Substitutions in a minibinder against BolA-like protein 1

A histidine on one strand of the target sat where the binder's first helix brought together a tyrosine, a methionine and a glutamate. The target was BolA-like protein 1 from Rhabditida, possibly just one domain of it, and the binder was an 85-residue minibinder. All structures and effects here came from computation, not experiment.

Target sequence: MNTSKEGSVARAIHEKLHSFFSPIHLEVVCESYMHNVPKGSEKHFRVQIVSEKFEGCSVIQRHRLVNSCLADELSGHVHALRIDAIPPSKWMGQKTPESPHCRGGGGL

Starting binder: DDDDEEERFLLLMDFFYNEMEIFEILYESGDSNAELAEKLLNIFEYRVRIAAKSNPKEADFIEEIFSIYYRKLKELYEKIKKKQQ

Predicted complex (target, then binder):
């Protein structure tokens, strides 16, 4: 049974983004499982990140921030990043304009 | 207009993501196609120039990040071309 450190690149990306952006939500997904690359290859990633650091930034500026944070990874092992960088004011719509403190009742 | 520029940028990021996948397929298959890879590389370079012209405030970033991506694609293109020889 092979329990190698799958996702070690994903973990490094996650740690860097978490440290720099202090995100409300962070999801890092390896997409290299497609049939044209070996399983366990960590070259293609999708990132969804929600951070106050994106407030007041254009989409391009948010991408600049993320790509600058991950410059070493992009220069090395990572072939491609798909980035969804969202300010909290635009995420999911759970915040209402009339309520300064909204706690959605979507308990599961 | 700003929405159009952002949409073009996002489409260019998706285009690169897909193009990188295509080049990886071309390299790993025994059926290399350097002509297709060259055409795709030229299209990518052209689209980067258009994106930078369309957004002069962010042109330095657009050119910088896509030069990194262009280098990665170019390296794979050269490998594909060598396998075809």
């Amino acid at each position: 049974m092979n329990t190698s450190k799958e996702g070690s690149v994903a973990r490094a990306i996650h740690e860097k983004l978490h440290s720099f952006f202090s995100p409300i939500h962070l999801e890092v997904v390896c997409e290299s499982y497609m049939h044209n690359v070996p399983k366990g290859s960590e070259k293609h990633f999708r990132v969804q990140i929600v951070s106050e650091k994106f407030e007041g930034c254009s989409v391009i500026q948010r991408h600049r921030l993320v790509n600058s944070c991950l410059a070493d990874e992009l220069s090395g092992h990572v072939h491609a990043l798909r980035i969804d960088a969202i300010p909290p004011s635009k995420w999911m719509g759970q915040k209402t304009p009339e309520s300064p403190h909204c706690r959605g009742g979507g308990g599961l | 207009d700003d929405d159009d520029e952002e949409e073009r940028f996002l489409l260019l990021m998706d285009f690169f993501y897909n193009e990188m996948e295509i080049f990886e397929i071309l390299y790993e298959s025994g059926d290399s196609n350097a002509e297709l890879a060259e055409k795709l590389l030229n299209i990518f370079e052209y689209r980067v120039r258009i994106a930078a012209k369309s957004n002069p405030k962010e042109a330095d970033f657009i050119e910088e990040i896509f030069s990194i991506y262009y280098r990665k694609l170019k390296e794979l293109y050269e490998k594909i071309k060598k396998k075809q020889q």

That histidine was the target's His44, on a strand face shared with Ala80, Leu81 and Arg82, beside His79. A target helix offered Val59, Ile60, His63, Arg64 and Asn67 to the start of binder helix 1, a loop and helix 3. Each candidate was built on the current lead, initially the starting binder, and compared with it.

Candidate 1. The variant with phenylalanine 9 to histidine and methionine 20 to threonine was predicted to bind far less tightly than the current lead. In helix 1, Phe9 had rested on the target's Ile60 and His63, and Met20 on its His44 and His79. No reliable pose emerged. Both replacements were smaller and more polar, so lost hydrophobic packing was a plausible cause.

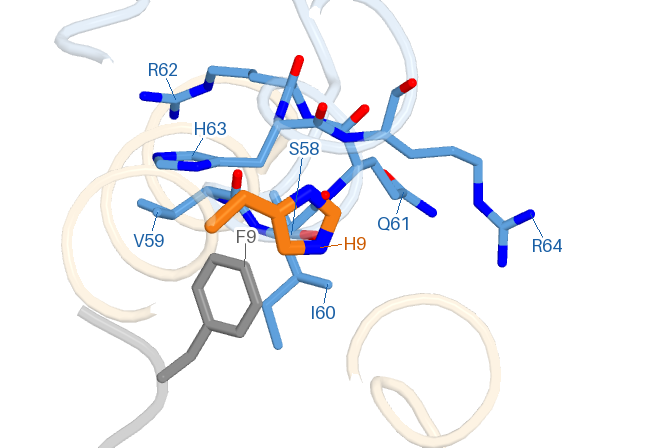
Phenylalanine 9 to histidine, overlaid on the earlier pose near target Ile60 and His63, with the old side chain gray, the new one orange and target residues blue. Each close-up shows one of several predicted models, with close polar atoms joined by dashes; some don't hold up in repeat predictions, and the text doesn't count them.

Candidate 2. Glutamate 6 to isoleucine with methionine 20 to glutamine was likely detrimental to binding. Glu6, early in helix 1, had touched the target's Val59 and hydrogen-bonded to its backbone, which an isoleucine side chain cannot do. Glutamine kept roughly methionine's length but was polar. The complex could not be modelled confidently, and either substitution could have been responsible.

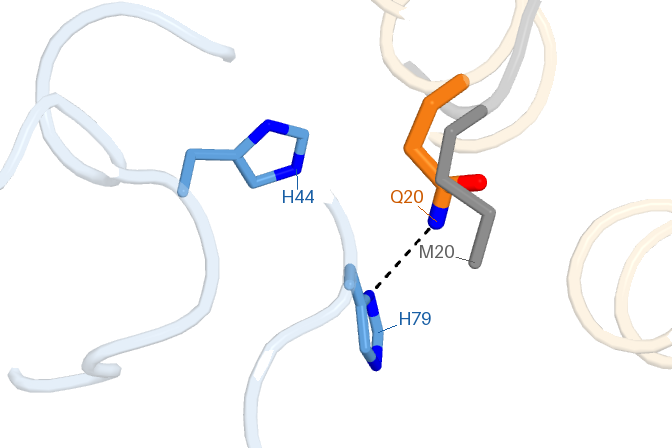
Methionine 20 to glutamine, beside target His44 and His79.

Candidate 3. Methionine 20 to serine, aspartate 60 to tyrosine, phenylalanine 61 to glutamate and lysine 72 to methionine together seemed to hurt predicted binding badly. In helix 3, Asp60 had paired with the target's Arg64, Phe61 had covered its Ile60, His63 and Arg64, and Lys72 had hydrogen-bonded to the backbone of its Leu74, Gly76 and Val78. With so much altered and no trustworthy pose, the cause could not be narrowed down.

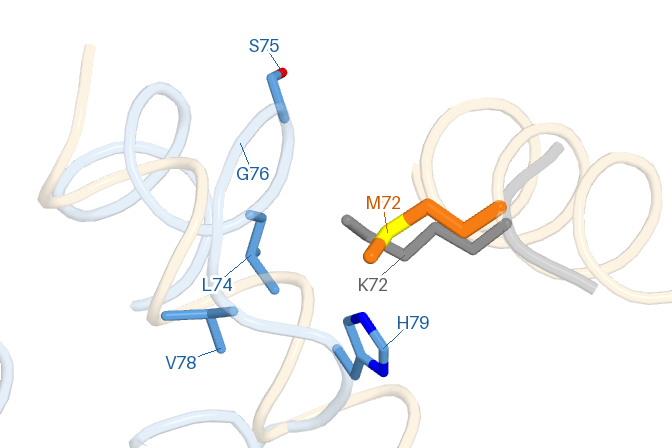
Lysine 72 to methionine, overlaid on the earlier pose near target Leu74, Gly76, Val78 and His79.

Candidate 4. Glutamate 6 to proline plus phenylalanine 9 to tyrosine made little difference to computed affinity. Pro6 gave up the backbone hydrogen bond but lay against the target's Val59 and Ile60. Tyr9 kept the ring's packing and added a hydrogen bond to the target's His63. The gains and losses may have cancelled, and the lead stayed.

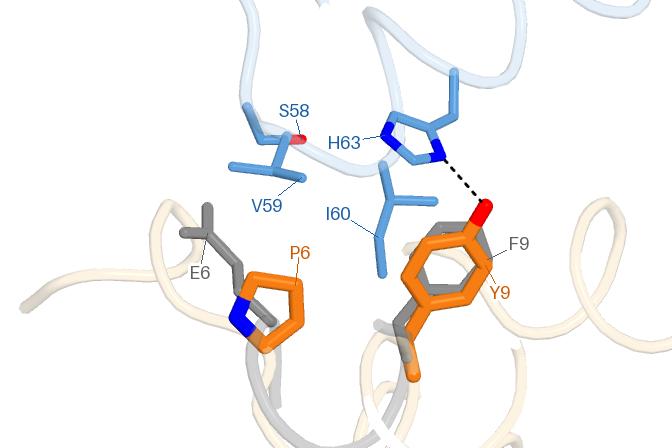
Phenylalanine 9 to tyrosine and glutamate 6 to proline, near target Val59, Ile60 and His63.

Candidate 5. In the predictions, phenylalanine 61 to glutamate with isoleucine 65 to lysine appeared to compromise binding severely. Phe61 and Ile65 had formed a nonpolar patch against the target helix, with Ile65 on the target's Asn67. No dependable pose was found. Putting charges where they would have to shed water was probably costly, even with the target's Arg64 nearby.

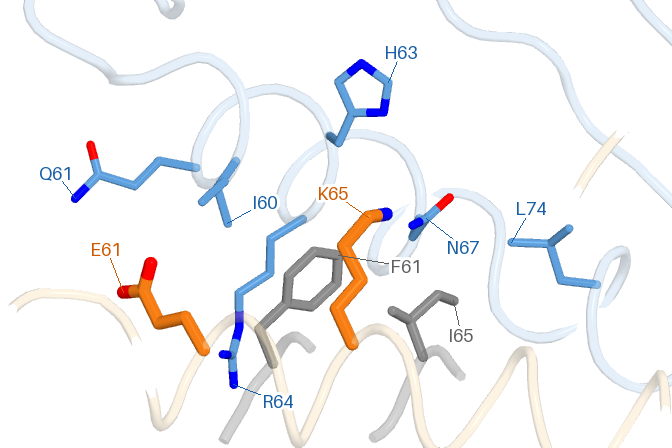
Phenylalanine 61 to glutamate and isoleucine 65 to lysine, facing target Ile60, His63, Arg64 and Asn67.

Candidate 6. For glutamate 6 to valine, glutamate 21 to asparagine, aspartate 60 to tryptophan and tyrosine 69 to isoleucine, the predicted verdict was much worse. Glu21 had only grazed the target's His44, and Tyr69 its Asn67 and Leu74. Val6 and Trp60 could not reproduce the old hydrogen bond and salt bridge, but without a credible pose the size of the loss went unexplained.

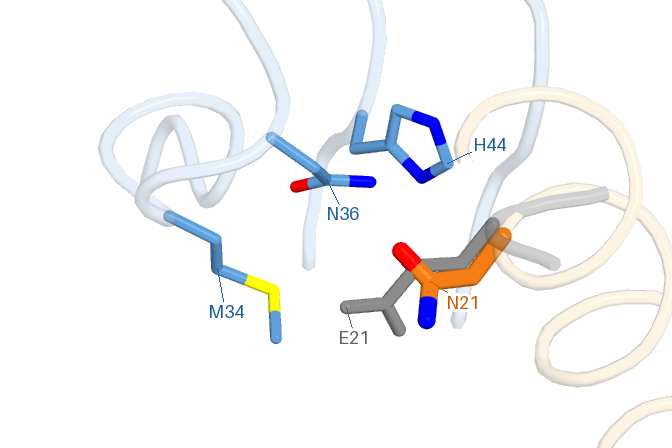
Glutamate 21 to asparagine, overlaid on the earlier pose near target Met34, Asn36 and His44.

Candidate 7. The variant with glutamate 58 to histidine and aspartate 60 to glutamine was expected to bind about as tightly as the current lead. Both salt bridges to the target's Arg64 disappeared, although His58, in the binder's loop, still touched the target's Ile60. The binder's Tyr69 gained contacts with the target's Ala80 and Leu81. The salt bridges looked dispensable here, perhaps because water competes well for exposed charges.

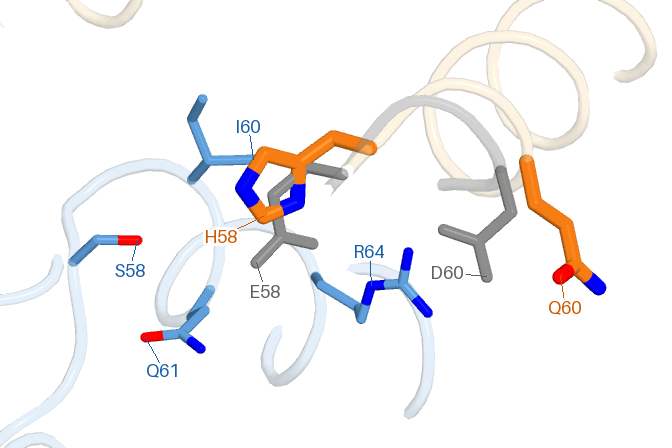
Glutamate 58 to histidine and aspartate 60 to glutamine, near target Ile60 and Arg64.

Candidate 8. Glutamate 24 to valine with tyrosine 69 to threonine was likely neutral for binding. Glu24, in helix 1, had hydrogen-bonded to the target's His44 and His79, which the shorter valine scarcely reached. Thr69 made no lasting contact. Those hydrogen bonds apparently contributed little, or were offset by new packing, such as the binder's Met20 on the target's Ala80.

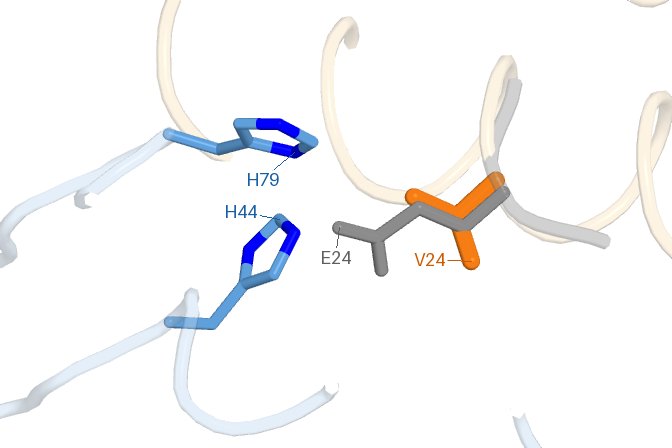
Glutamate 24 to valine beside target His44 and His79, with the old binder overlaid on the new pose.

Candidate 9. Glutamate 28 to aspartate and glutamate 64 to lysine seemed binding-neutral in the model. The binder's Glu28 had only brushed the target's Asn36 and Pro38, and Asp28 fell short of them. Binder position 64, in helix 3, had no stable contact with either charge, which probably explained why the reversal was tolerated.

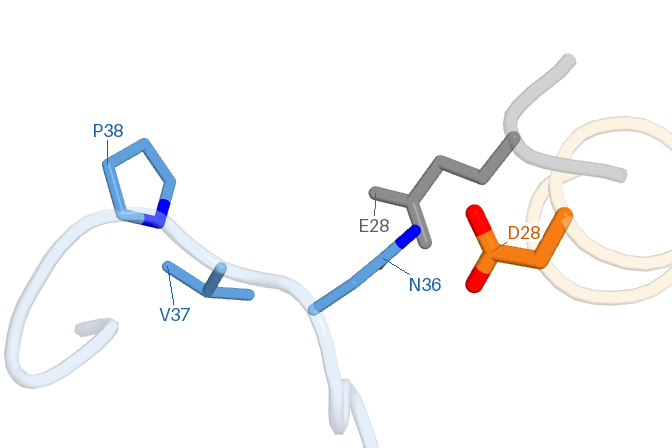
Glutamate 28 to aspartate, near target Asn36, Val37 and Pro38.

Candidate 10. Glutamate 21 to arginine plus glutamate 24 to isoleucine left predicted affinity about where it was. Arg21 reached from helix 1 to hydrogen-bond with the target's His35. Ile24 traded the glutamate's hydrogen bonds for nonpolar contact with the target's Val37, His44 and His79. The new contacts brought no net advantage, so neither substitution was kept.

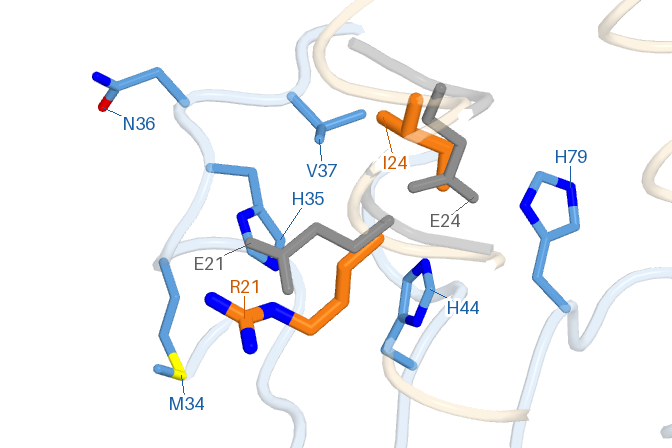
Glutamate 24 to isoleucine and glutamate 21 to arginine, near target His35, Val37, His44 and His79.

Candidate 11. Phenylalanine 9 to leucine, aspartate 14 to glycine, glutamate 58 to threonine and phenylalanine 61 to tyrosine appeared to weaken modelled binding. Leu9 kept the target's Ile60 but lost its His63, Gly14 lost a faint contact with its Arg82, and Thr58 lost the salt bridge to its Arg64. Tyr61 held its packing and added a hydrogen bond to the target's Asn67. The missing ring at position 9 and a helix-destabilizing glycine were both reasonable suspects.

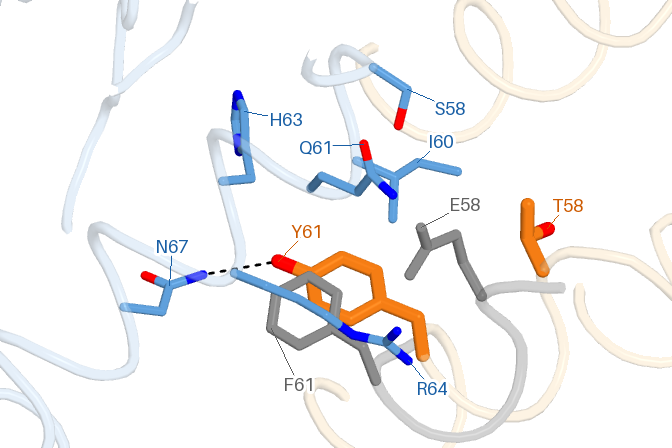
Phenylalanine 61 to tyrosine and glutamate 58 to threonine, near target Ile60, His63, Arg64 and Asn67.

Candidate 12. In a word, the prediction for glutamate 24 to tryptophan with glutamate 58 to aspartate was better. Trp24 gave up the hydrogen bonds to both target histidines and lay against His79. Asp58 kept its contacts with the target's Ile60 and Arg64 and added a hydrogen bond to its Gln61. A broad ring may have offered more than valine or isoleucine had, though the aspartate could equally have helped. Both went into the new lead.

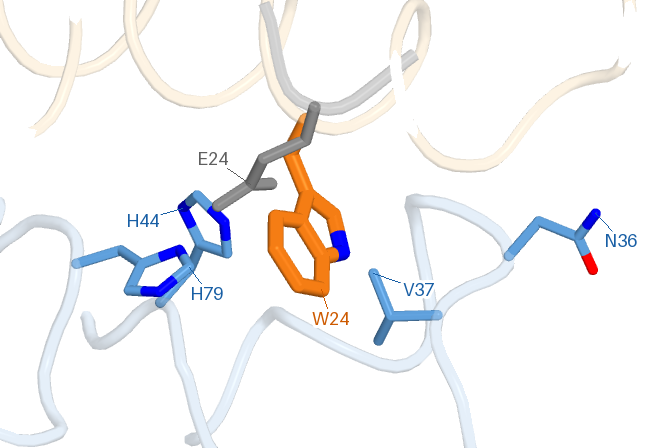
Glutamate 24 to tryptophan, near target Val37, His44 and His79.

Candidate 13. The variant with glutamate 21 to tyrosine and phenylalanine 61 to histidine was predicted to bind less tightly than the current lead. Tyr21 engaged the target's His35, Asn36, Val37 and His44, but His61 lost the target's Ile60, His63 and Asn67. The pose shifted, and the binder's Asp58 and Asp60 let go of the target's Arg64. The weaker grip on the target helix seemed to outweigh the tyrosine's gains.

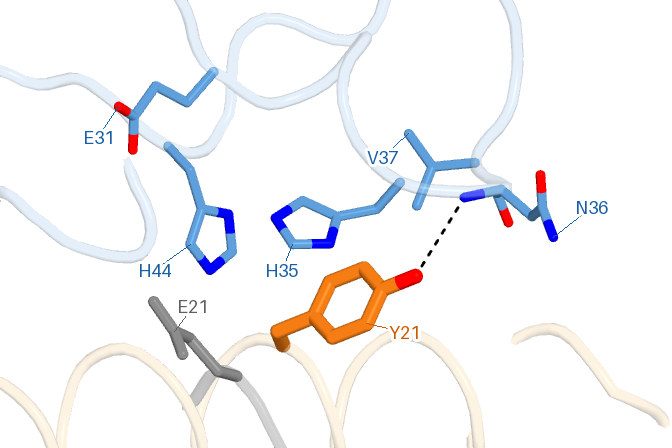
Glutamate 21 to tyrosine, among target His35, Asn36, Val37 and His44.

Candidate 14. Glutamate 21 to arginine with isoleucine 25 to alanine was likely beneficial for binding. Where glutamate had made only glancing contact, Arg21 lay on the target's His44 and hydrogen-bonded to the backbone of its Glu31 and Pro100. Ile25 had no steady partner, while Ala25 grazed the target's Tyr33, Cys102 and Gly104. Arginine had brought no net gain in candidate 10, so it may have needed the smaller Ala25 or the binder's Trp24 nearby. This became the current lead.

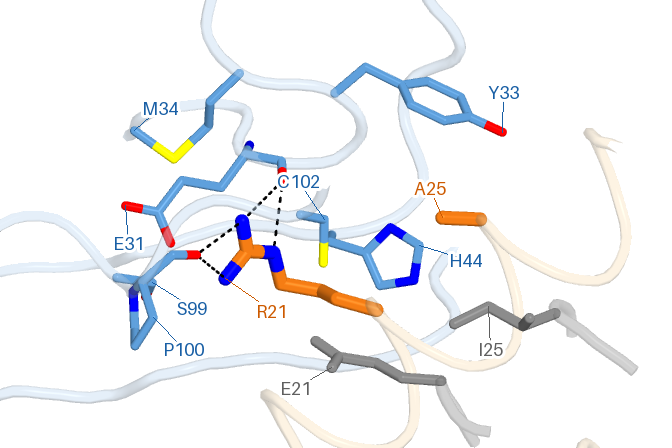
Glutamate 21 to arginine and isoleucine 25 to alanine, near target Glu31, Tyr33, His44 and Pro100.

Candidate 15. Aspartate 2 to glutamine, glutamate 6 to aspartate, glutamate 28 to valine and serine 29 to threonine seemed to help predicted binding. At one end of helix 1, Gln2 brushed the target's Ser58 and Asp6 stayed on its Val59. At the other, Val28 moved from the target's Tyr33 to its Val37, and Thr29 met its Asn36. The binder's Trp24 also gained a hydrogen bond to the target's Ser41, and Ala25 reached its Met34. A snugger fit against that loop was a plausible explanation, and all four were carried forward.

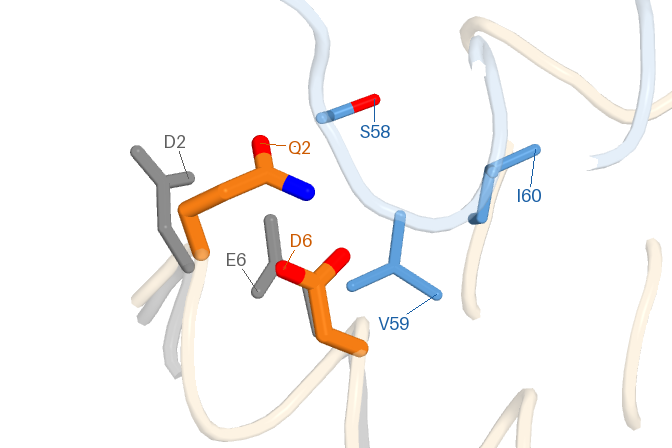
Glutamate 6 to aspartate and aspartate 2 to glutamine, near target Ser58, Val59 and Ile60.

Candidate 16. Aspartate 14 to glutamate plus arginine 21 to histidine pointed to a loss of computed affinity. In the current lead, Asp14 formed a salt bridge with the target's Arg82, which the longer glutamate hardly touched. His21 hydrogen-bonded to the target's His35 instead of the backbone of its Glu31 and Pro100. Both positions seemed sensitive to side-chain reach, though their shares could not be separated.

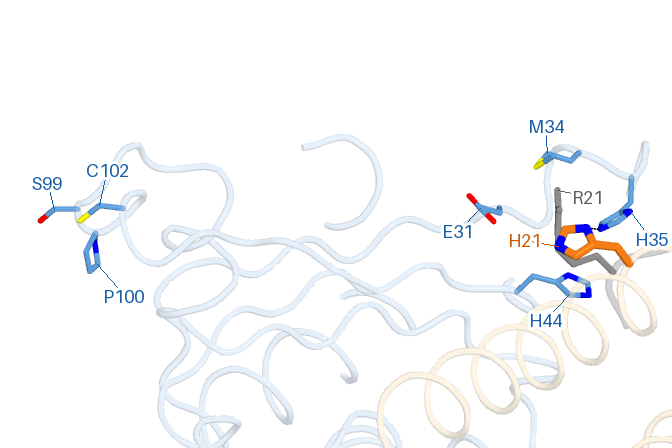
Arginine 21 to histidine, near target Glu31, His35, His44 and Pro100.

Candidate 17. Arginine 21 to methionine with glutamate 78 to aspartate appeared to compromise predicted binding heavily. Met21 touched the target's Glu31 and His44 but could not donate arginine's hydrogen bonds, and the binder's Trp24 and Ala25 lost the target's Ser41 and Met34, respectively. Binder position 78, in helix 3, had no steady contact before or after, making the loss of arginine the likelier cause.

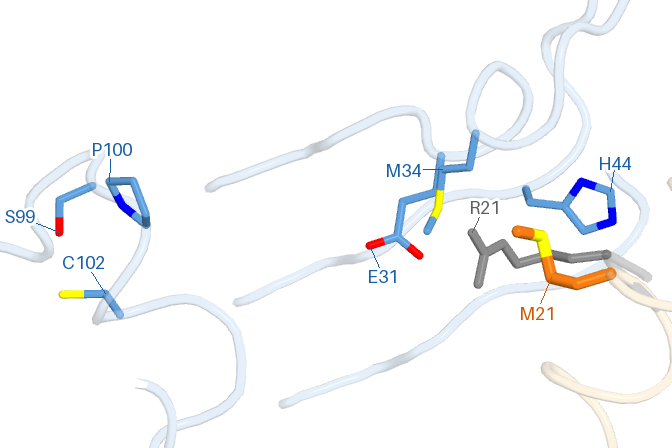
Arginine 21 to methionine, near target Glu31, Met34, His44 and Pro100.

Candidate 18. Tyrosine 17 to phenylalanine, methionine 20 to serine, asparagine 55 to phenylalanine and phenylalanine 61 to aspartate came out worse in the prediction. Phe17 kept its packing on the target's strands but lost the hydrogen bond to its Glu31. Ser20 gained a side-chain hydrogen bond to the target's His44 but left its His79 and Ala80. Phe55, in the loop, found no partner. Asp61 paired with the target's Arg64, abandoning its Ile60, His63 and Asn67. The new polar contacts apparently did not repay the lost packing.

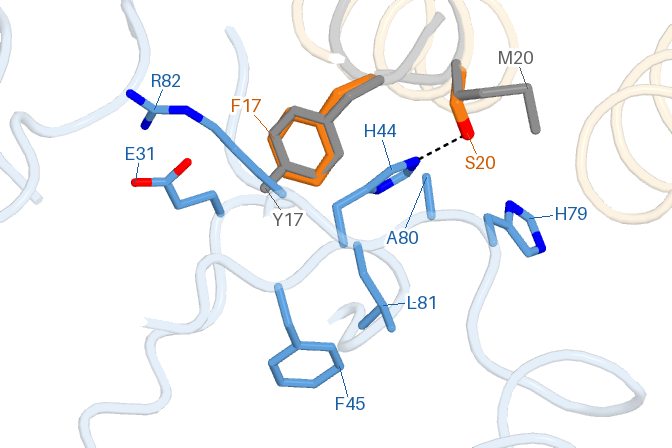
Tyrosine 17 to phenylalanine and methionine 20 to serine, near target Glu31, His44, His79 and Ala80.

Candidate 19. The variant with arginine 21 to tryptophan and lysine 72 to serine was expected to bind far less tightly than the current lead. Trp21 lay on the target's Glu31, Ser32 and His44 without arginine's hydrogen bonds. Ser72 still touched the target's His79 but no longer reached the backbone of its Leu74, Gly76 and Val78. Losing both long, positively charged hydrogen-bond donors probably accounted for the drop.

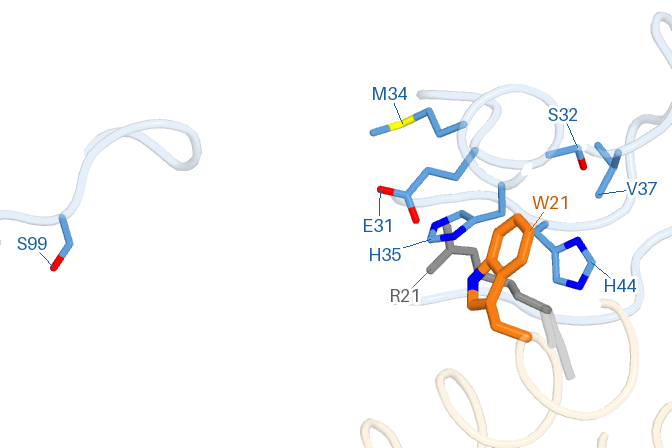
Arginine 21 to tryptophan, near target Glu31, Ser32, Met34 and His44.

The best design overall was candidate 15, which also carried the substitutions from candidates 12 and 14. It was predicted to bind far better than the starting binder, with a confidently modelled interface.

Final binder: DQDDEDERFLLLMDFFYNEMRIFWALYVTGDSNAELAEKLLNIFEYRVRIAAKSNPKDADFIEEIFSIYYRKLKELYEKIKKKQQ

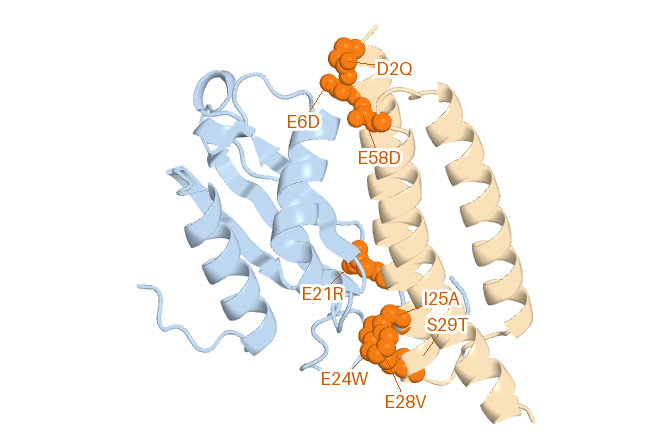
The whole final complex, with the target pale blue, the binder pale orange and side chains that differ from the start as orange spheres.

Because substitutions always came in groups, the preferences at single positions remained inferences. Against the target helix, the predictions favored aromatic rings at binder positions 9 and 61, covering the target's Ile60 and His63, with nonpolar Leu10 and Ile65 alongside. Around the target's His44 and His79, they favored the binder's Tyr17, Met20 and Trp24, with Tyr17 spreading across the strands and hydrogen-bonding to the target's Glu31.

They also favored long, positive side chains that reached target backbone: Arg21 for the target's Glu31 and Pro100, and Lys72 for its Leu74, Gly76 and Val78. The compact Ala25, Val28 and Thr29 suited the target loop from Met34 to Val37, and Asp14 suited its Arg82. The binder's acids at 58 and 60 looked more optional.

The changes to avoid, going by the predictions, were small or polar replacements for the binder's Met20, charged residues or histidine in place of Phe61, and giving up Lys72 or the established Arg21. An added hydrogen bond or salt bridge was a poor guide whenever it came at the cost of that packing.